The target is a TetR family transcriptional regulator C-terminal domain-containing protein from Actinacidiphila glaucinigra.

Target sequence: MEMVADLVEYNATRPGVVQVFAVLAGDSVTGDHPAREYFRDRYTRVRRWAADSLRAQYGDRLPGGLTPEQAAPLLVAVMDGLQLQWLHDPGAVDMPAVFRHFVTLLDPGRGDGETGGA

Starting minibinder sequence: GPESLIERYLRKVESLAELAEENLDRYHDEHPGDDFDPEELAAMVRSLRETSIRRLRRIAAEAASGSLSPEEVEEKVEYIRSRFADVVERVYRA

The two are predicted to dock like this:
């Protein structure tokens, strides 16, 4: 399943919307910003979605002893970081391709003679 | 007084929310078949409106109990208004 990579590719077609969320996600960490609760809740939903997607695609055990719930914040962090770099310079980072490559590093069959074969 | 000030800012928040919804309706008309972006932006605006209203009402209660000075009330209310207006402006330009 490539649902997470498809989202990044979709976002690449919508730079204005990506920018709104990226700027407000940063701004909302300060003071008593009215978007603070919204972004706290949004990050909770996105991490849950990421964990469910990883579990559906790769199962309960990921490389390095990670569970999907432990890997989810890492996946979201990579998405956010790539989007910021891409917003500054779209030509410098092939955001969908780099992200797709990162996701393949979470495949438990990658560094093993295929444990599922046992 | 502080309640009159807060009621004025509540009306401003409502007007800004209305403007944001009109802008999102225009975006939807210009991009038929793209339901994701208008829906998520609209949900964000609605959530921020609810939070802003809730916080303004809390400030009114704190002012009535004497736990905030008039200067603190004005500062807190203006902070909320300016942050919400910034969000509406960014949605308009998206």
């Amino acid at each position: 399943m490539e649902m997470v990579a498809d989202l990044v590719e979709y976002n690449a077609t919508r730079p204005g919307v990506v920018q709104v969320f990226a700027v407000l996600a940063g701004d909302s960490v300060t003071g008593d910003h009215p978007a603070r609760e919204y972004f706290r809740d949004r990050y909770t939903r996105v991490r849950r979605w990421a964990a469910d997607s990883l579990r559906a695609q790769y199962g309960d055990r990921l490389p390095g002893g990670l569970t999907p719930e432990q890997a989810a914040p890492l996946l979201v962090a990579v998405m956010d970081g790539l989007q910021l770099q891409w917003l500054h310079d779209p030509g410098a980072v092939d955001m969908p391709a780099v992200f797709r490559h990162f996701v393949t590093l979470l495949d438990p069959g990658r560094g093993d003679g295929e444990t599922g074969g046992a | 007084g502080p309640e009159s000030l807060i009621e004025r800012y509540l009306r401003k928040v409502e007007s800004l929310a209305e403007l944001a919804e009109e802008n999102l309706d225009r975006y939807h008309d210009e991009h038929p078949g793209d339901d994701f972006d208008p829906e998520e932006l609209a949900a964000m605006v609605r959530s921020l409106r609810e939070t802003s209203i809730r916080r303004l009402r809390r400030i009114a209660a704190e002012a009535a109990s004497g736990s905030l000075s008039p200067e603190e009330v004005e500062e807190k209310v203006e902070y909320i208004r300016s942050r919400f207006a910034d969000v509406v402006e960014r949605v308009y330009r998206a």

All structures and outcomes described here were predicted by computation, and none was verified by measurement.

## Mutant 1: R83L

R83L, in binder helix 3, scored below the starting design, which remained the reference (the best design so far). Leucine kept arginine's packing against target H33 and P34, but binder Y79 stopped packing on target H33, and binder D37 on target R14. The cost may have been indirect.

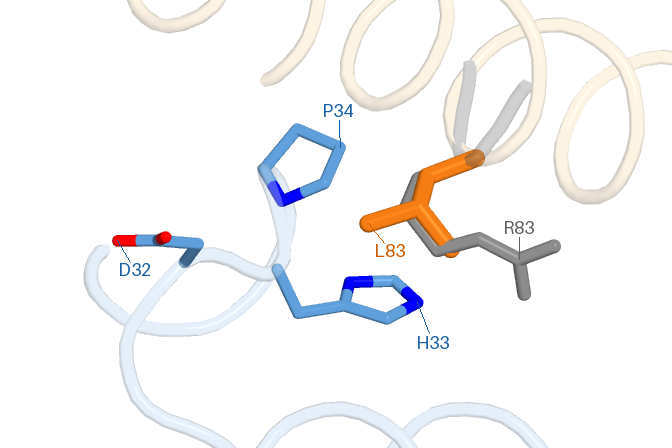
R83L near target D32, H33 and P34, with the old side chain gray, the new one orange and target residues blue. In every panel, a dashed line is a polar contact in that particular model; the discussion ignores those that don't recur across predictions.

## Mutant 2: I80E

The helix 3 substitution I80E was predicted to be severely damaging. Isoleucine had only grazed target P34, and the mutant could not be placed reliably on the target. A charge at this hydrophobic position may have disturbed the binder's own packing.

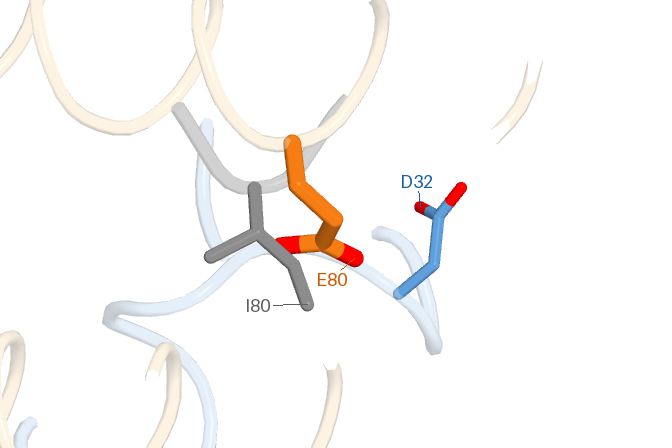
I80E with target D32.

## Mutant 3: R55F

R55F, in binder helix 2, was predicted to impair binding greatly. Arginine had formed a salt bridge with target D32 and hydrogen bonds to the backbone of target D32 and H33. A phenylalanine side chain can do neither, which probably explains why no dependable binding arrangement emerged.

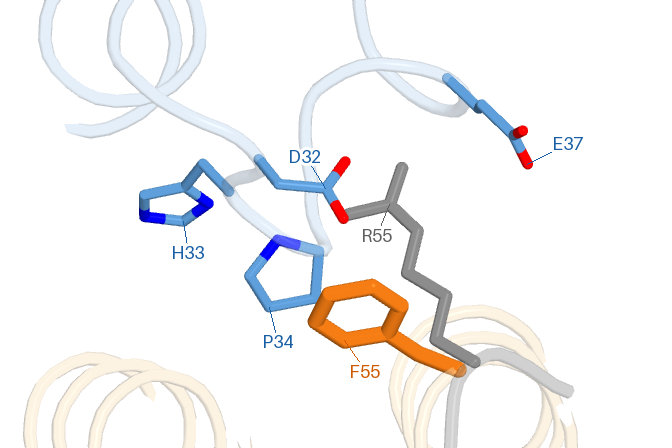
R55F laid onto the earlier design's pose, with target D32, H33, P34 and E37.

## Mutant 4: A60G

A60G, in helix 2, was computed to be favorable, and the mutant became the reference. Neither residue made lasting contact with the target. Binder L41 gained packing against target V20, but the contacts offered no clear explanation for the benefit.

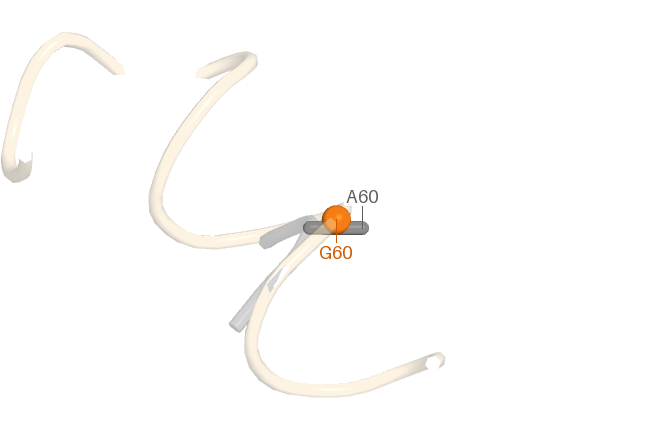
A60G, with no target residue close enough to show.

## Mutant 5: R83L

Combined with A60G, R83L scored far below the reference. Leucine again lay against target H33 and P34, while binder Y79 lost its packing on target H33 and binder L41 left target V20. Hydrophobic contact alone seemed unable to replace the long, charged arginine.

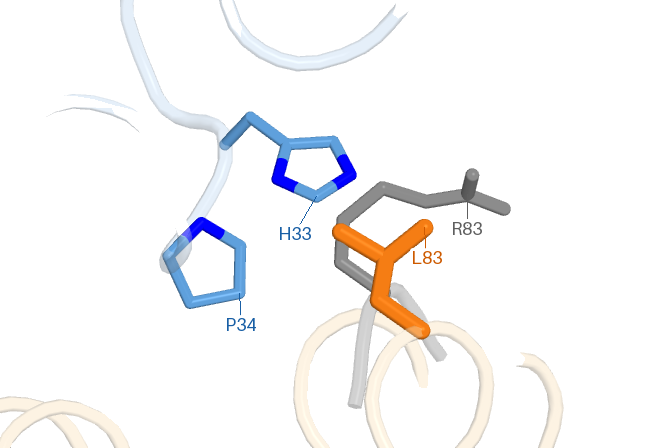
R83L beside target H33 and P34.

## Mutant 6: S52F

In helix 2, S52F was computed to be unfavorable. Phenylalanine packed against target P34, which serine had only brushed, but binder T51 lost that proline and binder M44 lost target F39. The ring may have made its contact by crowding out others.

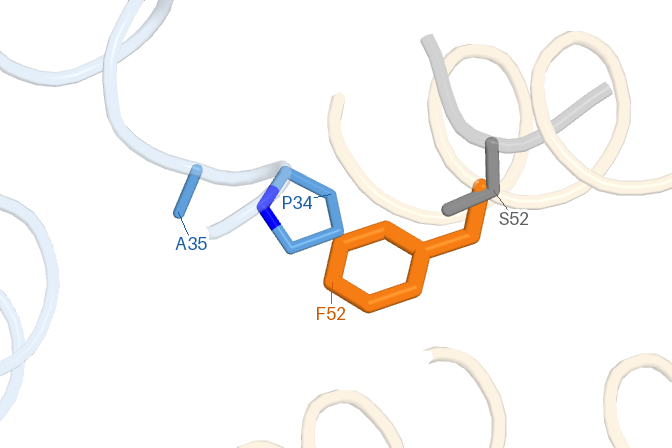
S52F near target P34 and A35.

## Mutant 7: R90Y

R90Y, in helix 3, scored about level with the reference and was not kept. Tyrosine preserved the packing on target V23 and L24, reached target V20 and formed a hydrogen bond with target D27. Elsewhere, binder Y27 gained target V17, while binder M44 lost target F21. The added contacts brought no net advantage.

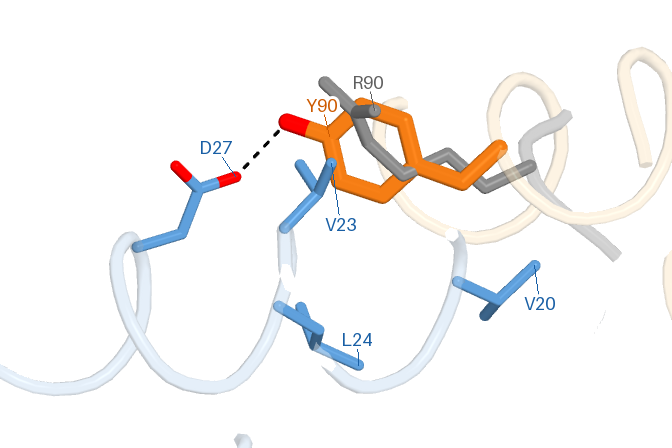
R90Y with target V20, V23, L24 and D27.

## Mutant 8: R83W

The substitution R83W was predicted to impair binding. Tryptophan retained the packing on target H33 and P34, adding a hydrogen bond to that histidine and contact with target A35. However, binder L41, M44 and Y79 lost packing on target V20, F39 and D32, respectively, suggesting that the bulky ring compromised the wider fit.

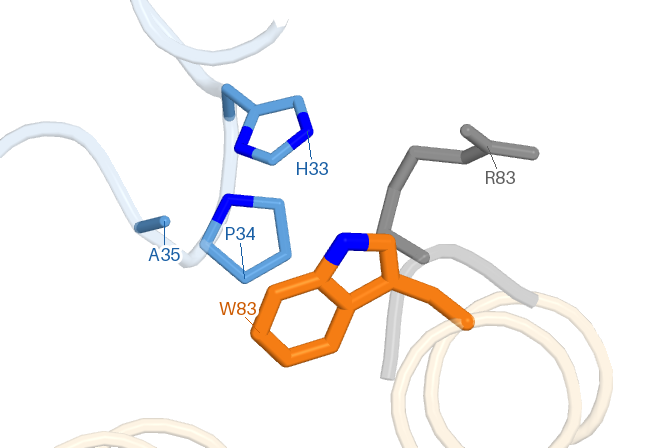
R83W beside target H33, P34 and A35.

## Mutant 9: Y79W

Y79W, in helix 3, was predicted to be tolerated, without gain, so tyrosine stayed. Tryptophan still touched target D32 but gave up both the packing and the backbone hydrogen bond with target H33. Those contacts appeared dispensable with this larger aromatic in place.

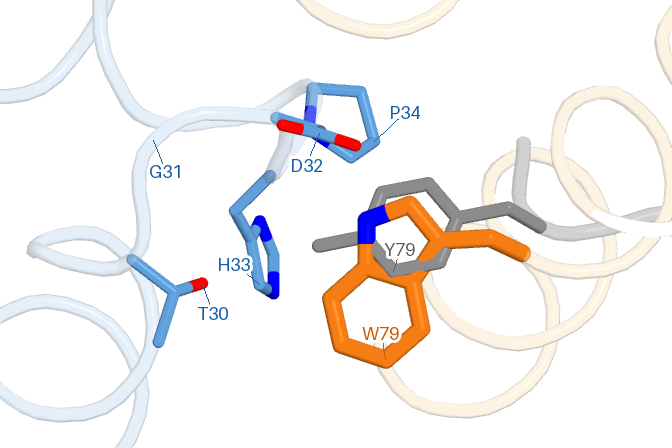
Y79W along the target loop from T30 to P34.

## Mutant 10: T51A

T51A, in helix 2, was predicted to improve binding and joined A60G in the reference. Alanine packed against target P34, as threonine had. Binder R55 now also reached that proline and binder R58 formed a salt bridge with target D32, although binder R90 lost target L24. The smaller side chain may have let the helix settle closer to the target loop.

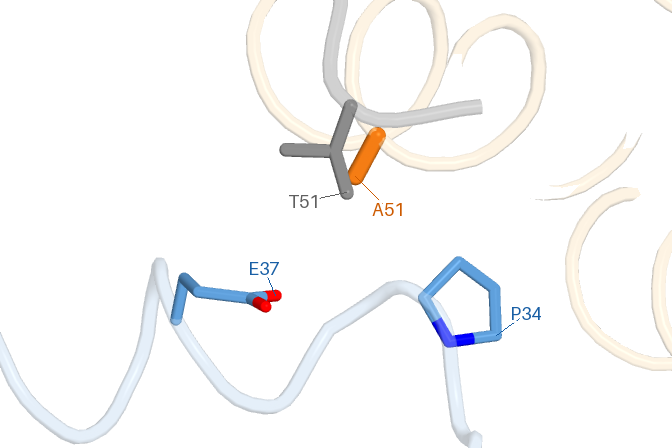
T51A near target P34 and E37.

## Mutant 11: R83L

With A60G and T51A present, R83L was computed to be unfavorable. Packing on target H33 and P34 persisted, but binder Y79 lost target D32. Binder D86 no longer sat near the like charge of target D27, and binder R90 gained target V20, yet these changes evidently did not make up for removing arginine.

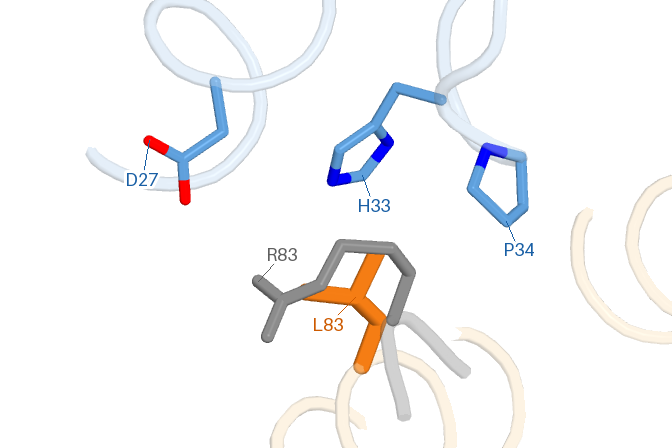
R83L with target D27, H33 and P34.

## Mutant 12: F36L

F36L, early in helix 2, was computed to be neutral and was not adopted. Phenylalanine had rested against target V17 in the reference, whereas leucine only skimmed target Y10. The aromatic contact seemed to contribute little.

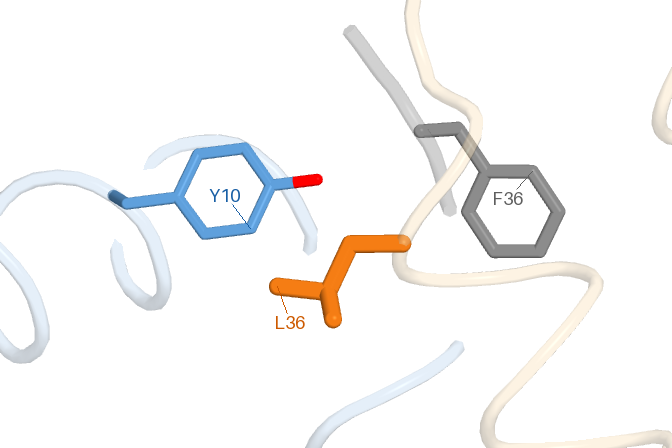
F36L near target Y10, with the old binder laid onto the new pose.

## Mutant 13: S47L

The helix 2 substitution S47L scored far below the reference. Serine had touched target Y38; leucine also reached target L24 and A35, and the binder shifted on the target. Despite new packing by binder F36 and M44, binder E40 and L41 both lost target F21, and a backbone hydrogen bond between binder D35 and target Y10 disappeared. Leucine was probably too large for the original fit.

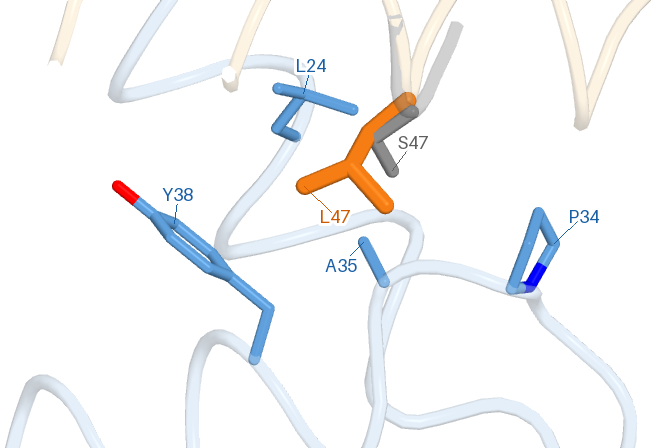
S47L with target L24, P34, A35 and Y38, the old binder laid onto the new pose.

## Mutant 14: L48A

L48A, in helix 2, was predicted to be advantageous and was carried forward with A60G and T51A. Leucine had packed against target A35 and Y38, whereas alanine met target P34. Farther away, binder Y27 gained a hydrogen bond to target R14, and binder D34 gained a salt bridge to that arginine and a hydrogen bond to target Y10. Binder D35 and E40 lost their contacts with target Y10 and F21, respectively. Removing bulk may have allowed the helix to seat better overall.

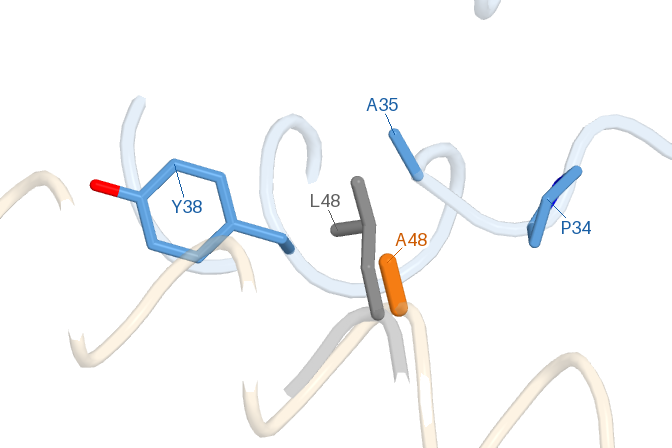
L48A beside target P34, A35 and Y38.

## Mutant 15: D34Q

D34Q, in the binder loop before helix 2, scored about the same as the reference, and aspartate was retained. Glutamine lost the salt bridge to target R14 and the hydrogen bond to target Y10, while binder E40 lost a salt bridge to target R45. Such polar pairs may add little when water competes for them.

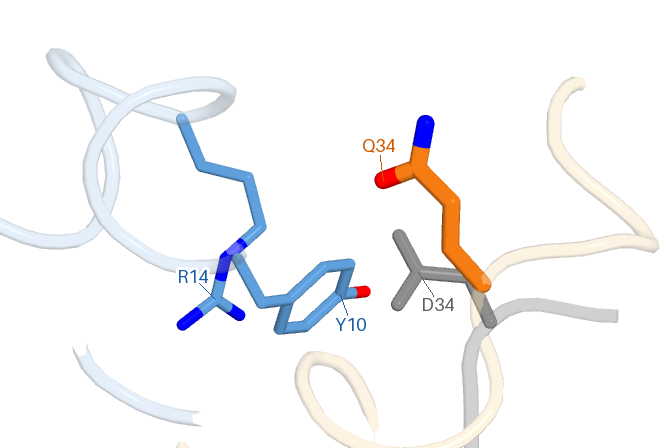
D34Q with target Y10 and R14.

## Mutant 16: P2S

At the start of helix 1, P2S was predicted to be tolerated, with no advantage, and the reference was unchanged. Neither proline nor serine engaged the target consistently.

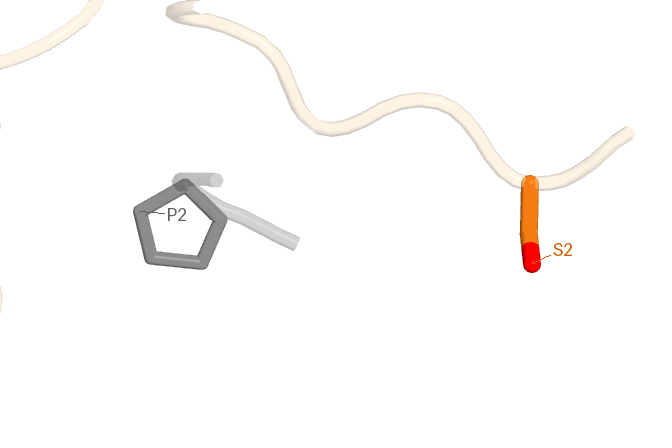
P2S, with the old binder laid onto the new pose and no target residue near enough to show.

## Mutant 17: R90I

R90I, in helix 3, was predicted to be damaging. Isoleucine covered target V20, V23 and L24 just as arginine had, but binder D34 lost its salt bridge to target R14 and binder D37 left target V17. Since tyrosine had been tolerated here earlier, the short, branched shape or the lack of a polar tip was a likelier cause than loss of charge.

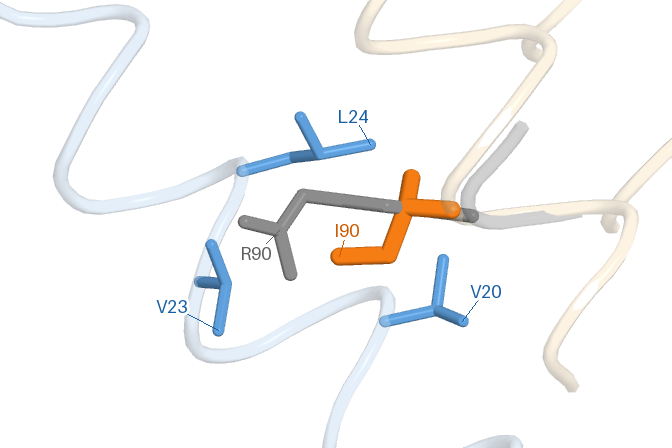
R90I against target V20, V23 and L24.

## The final design and what the target favored

The best design was mutant 14, carrying L48A, T51A and A60G. It scored far above the start, and its interface was predicted with confidence.

Final sequence: GPESLIERYLRKVESLAELAEENLDRYHDEHPGDDFDPEELAAMVRSAREASIRRLRRIGAEAASGSLSPEEVEEKVEYIRSRFADVVERVYRA

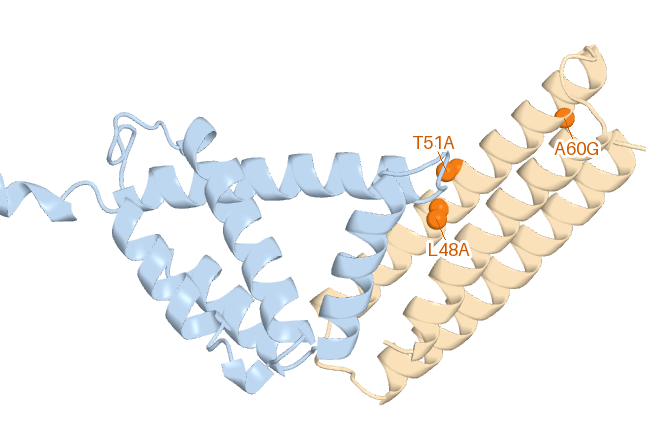
The final complex, with the target pale blue, the binder pale orange and the side chains that differ from the start as orange spheres.

The predictions favored an interface carried by binder helices 2 and 3. At its hydrophobic center, binder M44 met target F21, L24, Y38 and F39, supported by binder L41 and V87. Around it, binder D37, E40 and R54 paired with opposite charges on the target. None of these positions was varied, so their roles rested on modelled contacts alone.

Along the target loop from D32 to P34, the predictions favored arginine at binder positions 55 and 83 and accepted tyrosine or tryptophan at 79. Over target V20, V23 and L24, binder position 90 suited a long side chain with a polar end. Near target P34 and Y38, small binder residues did best: serine at 47 and 52, and alanine at 48 and 51. Glycine was preferred at binder position 60 for unclear reasons, while 2, 34 and 36 tolerated the substitutions tried.

The binder changes predicted to be worth avoiding were added bulk at 47 or 52, glutamate at 80, isoleucine at 90, and hydrophobic replacements for R55 or R83.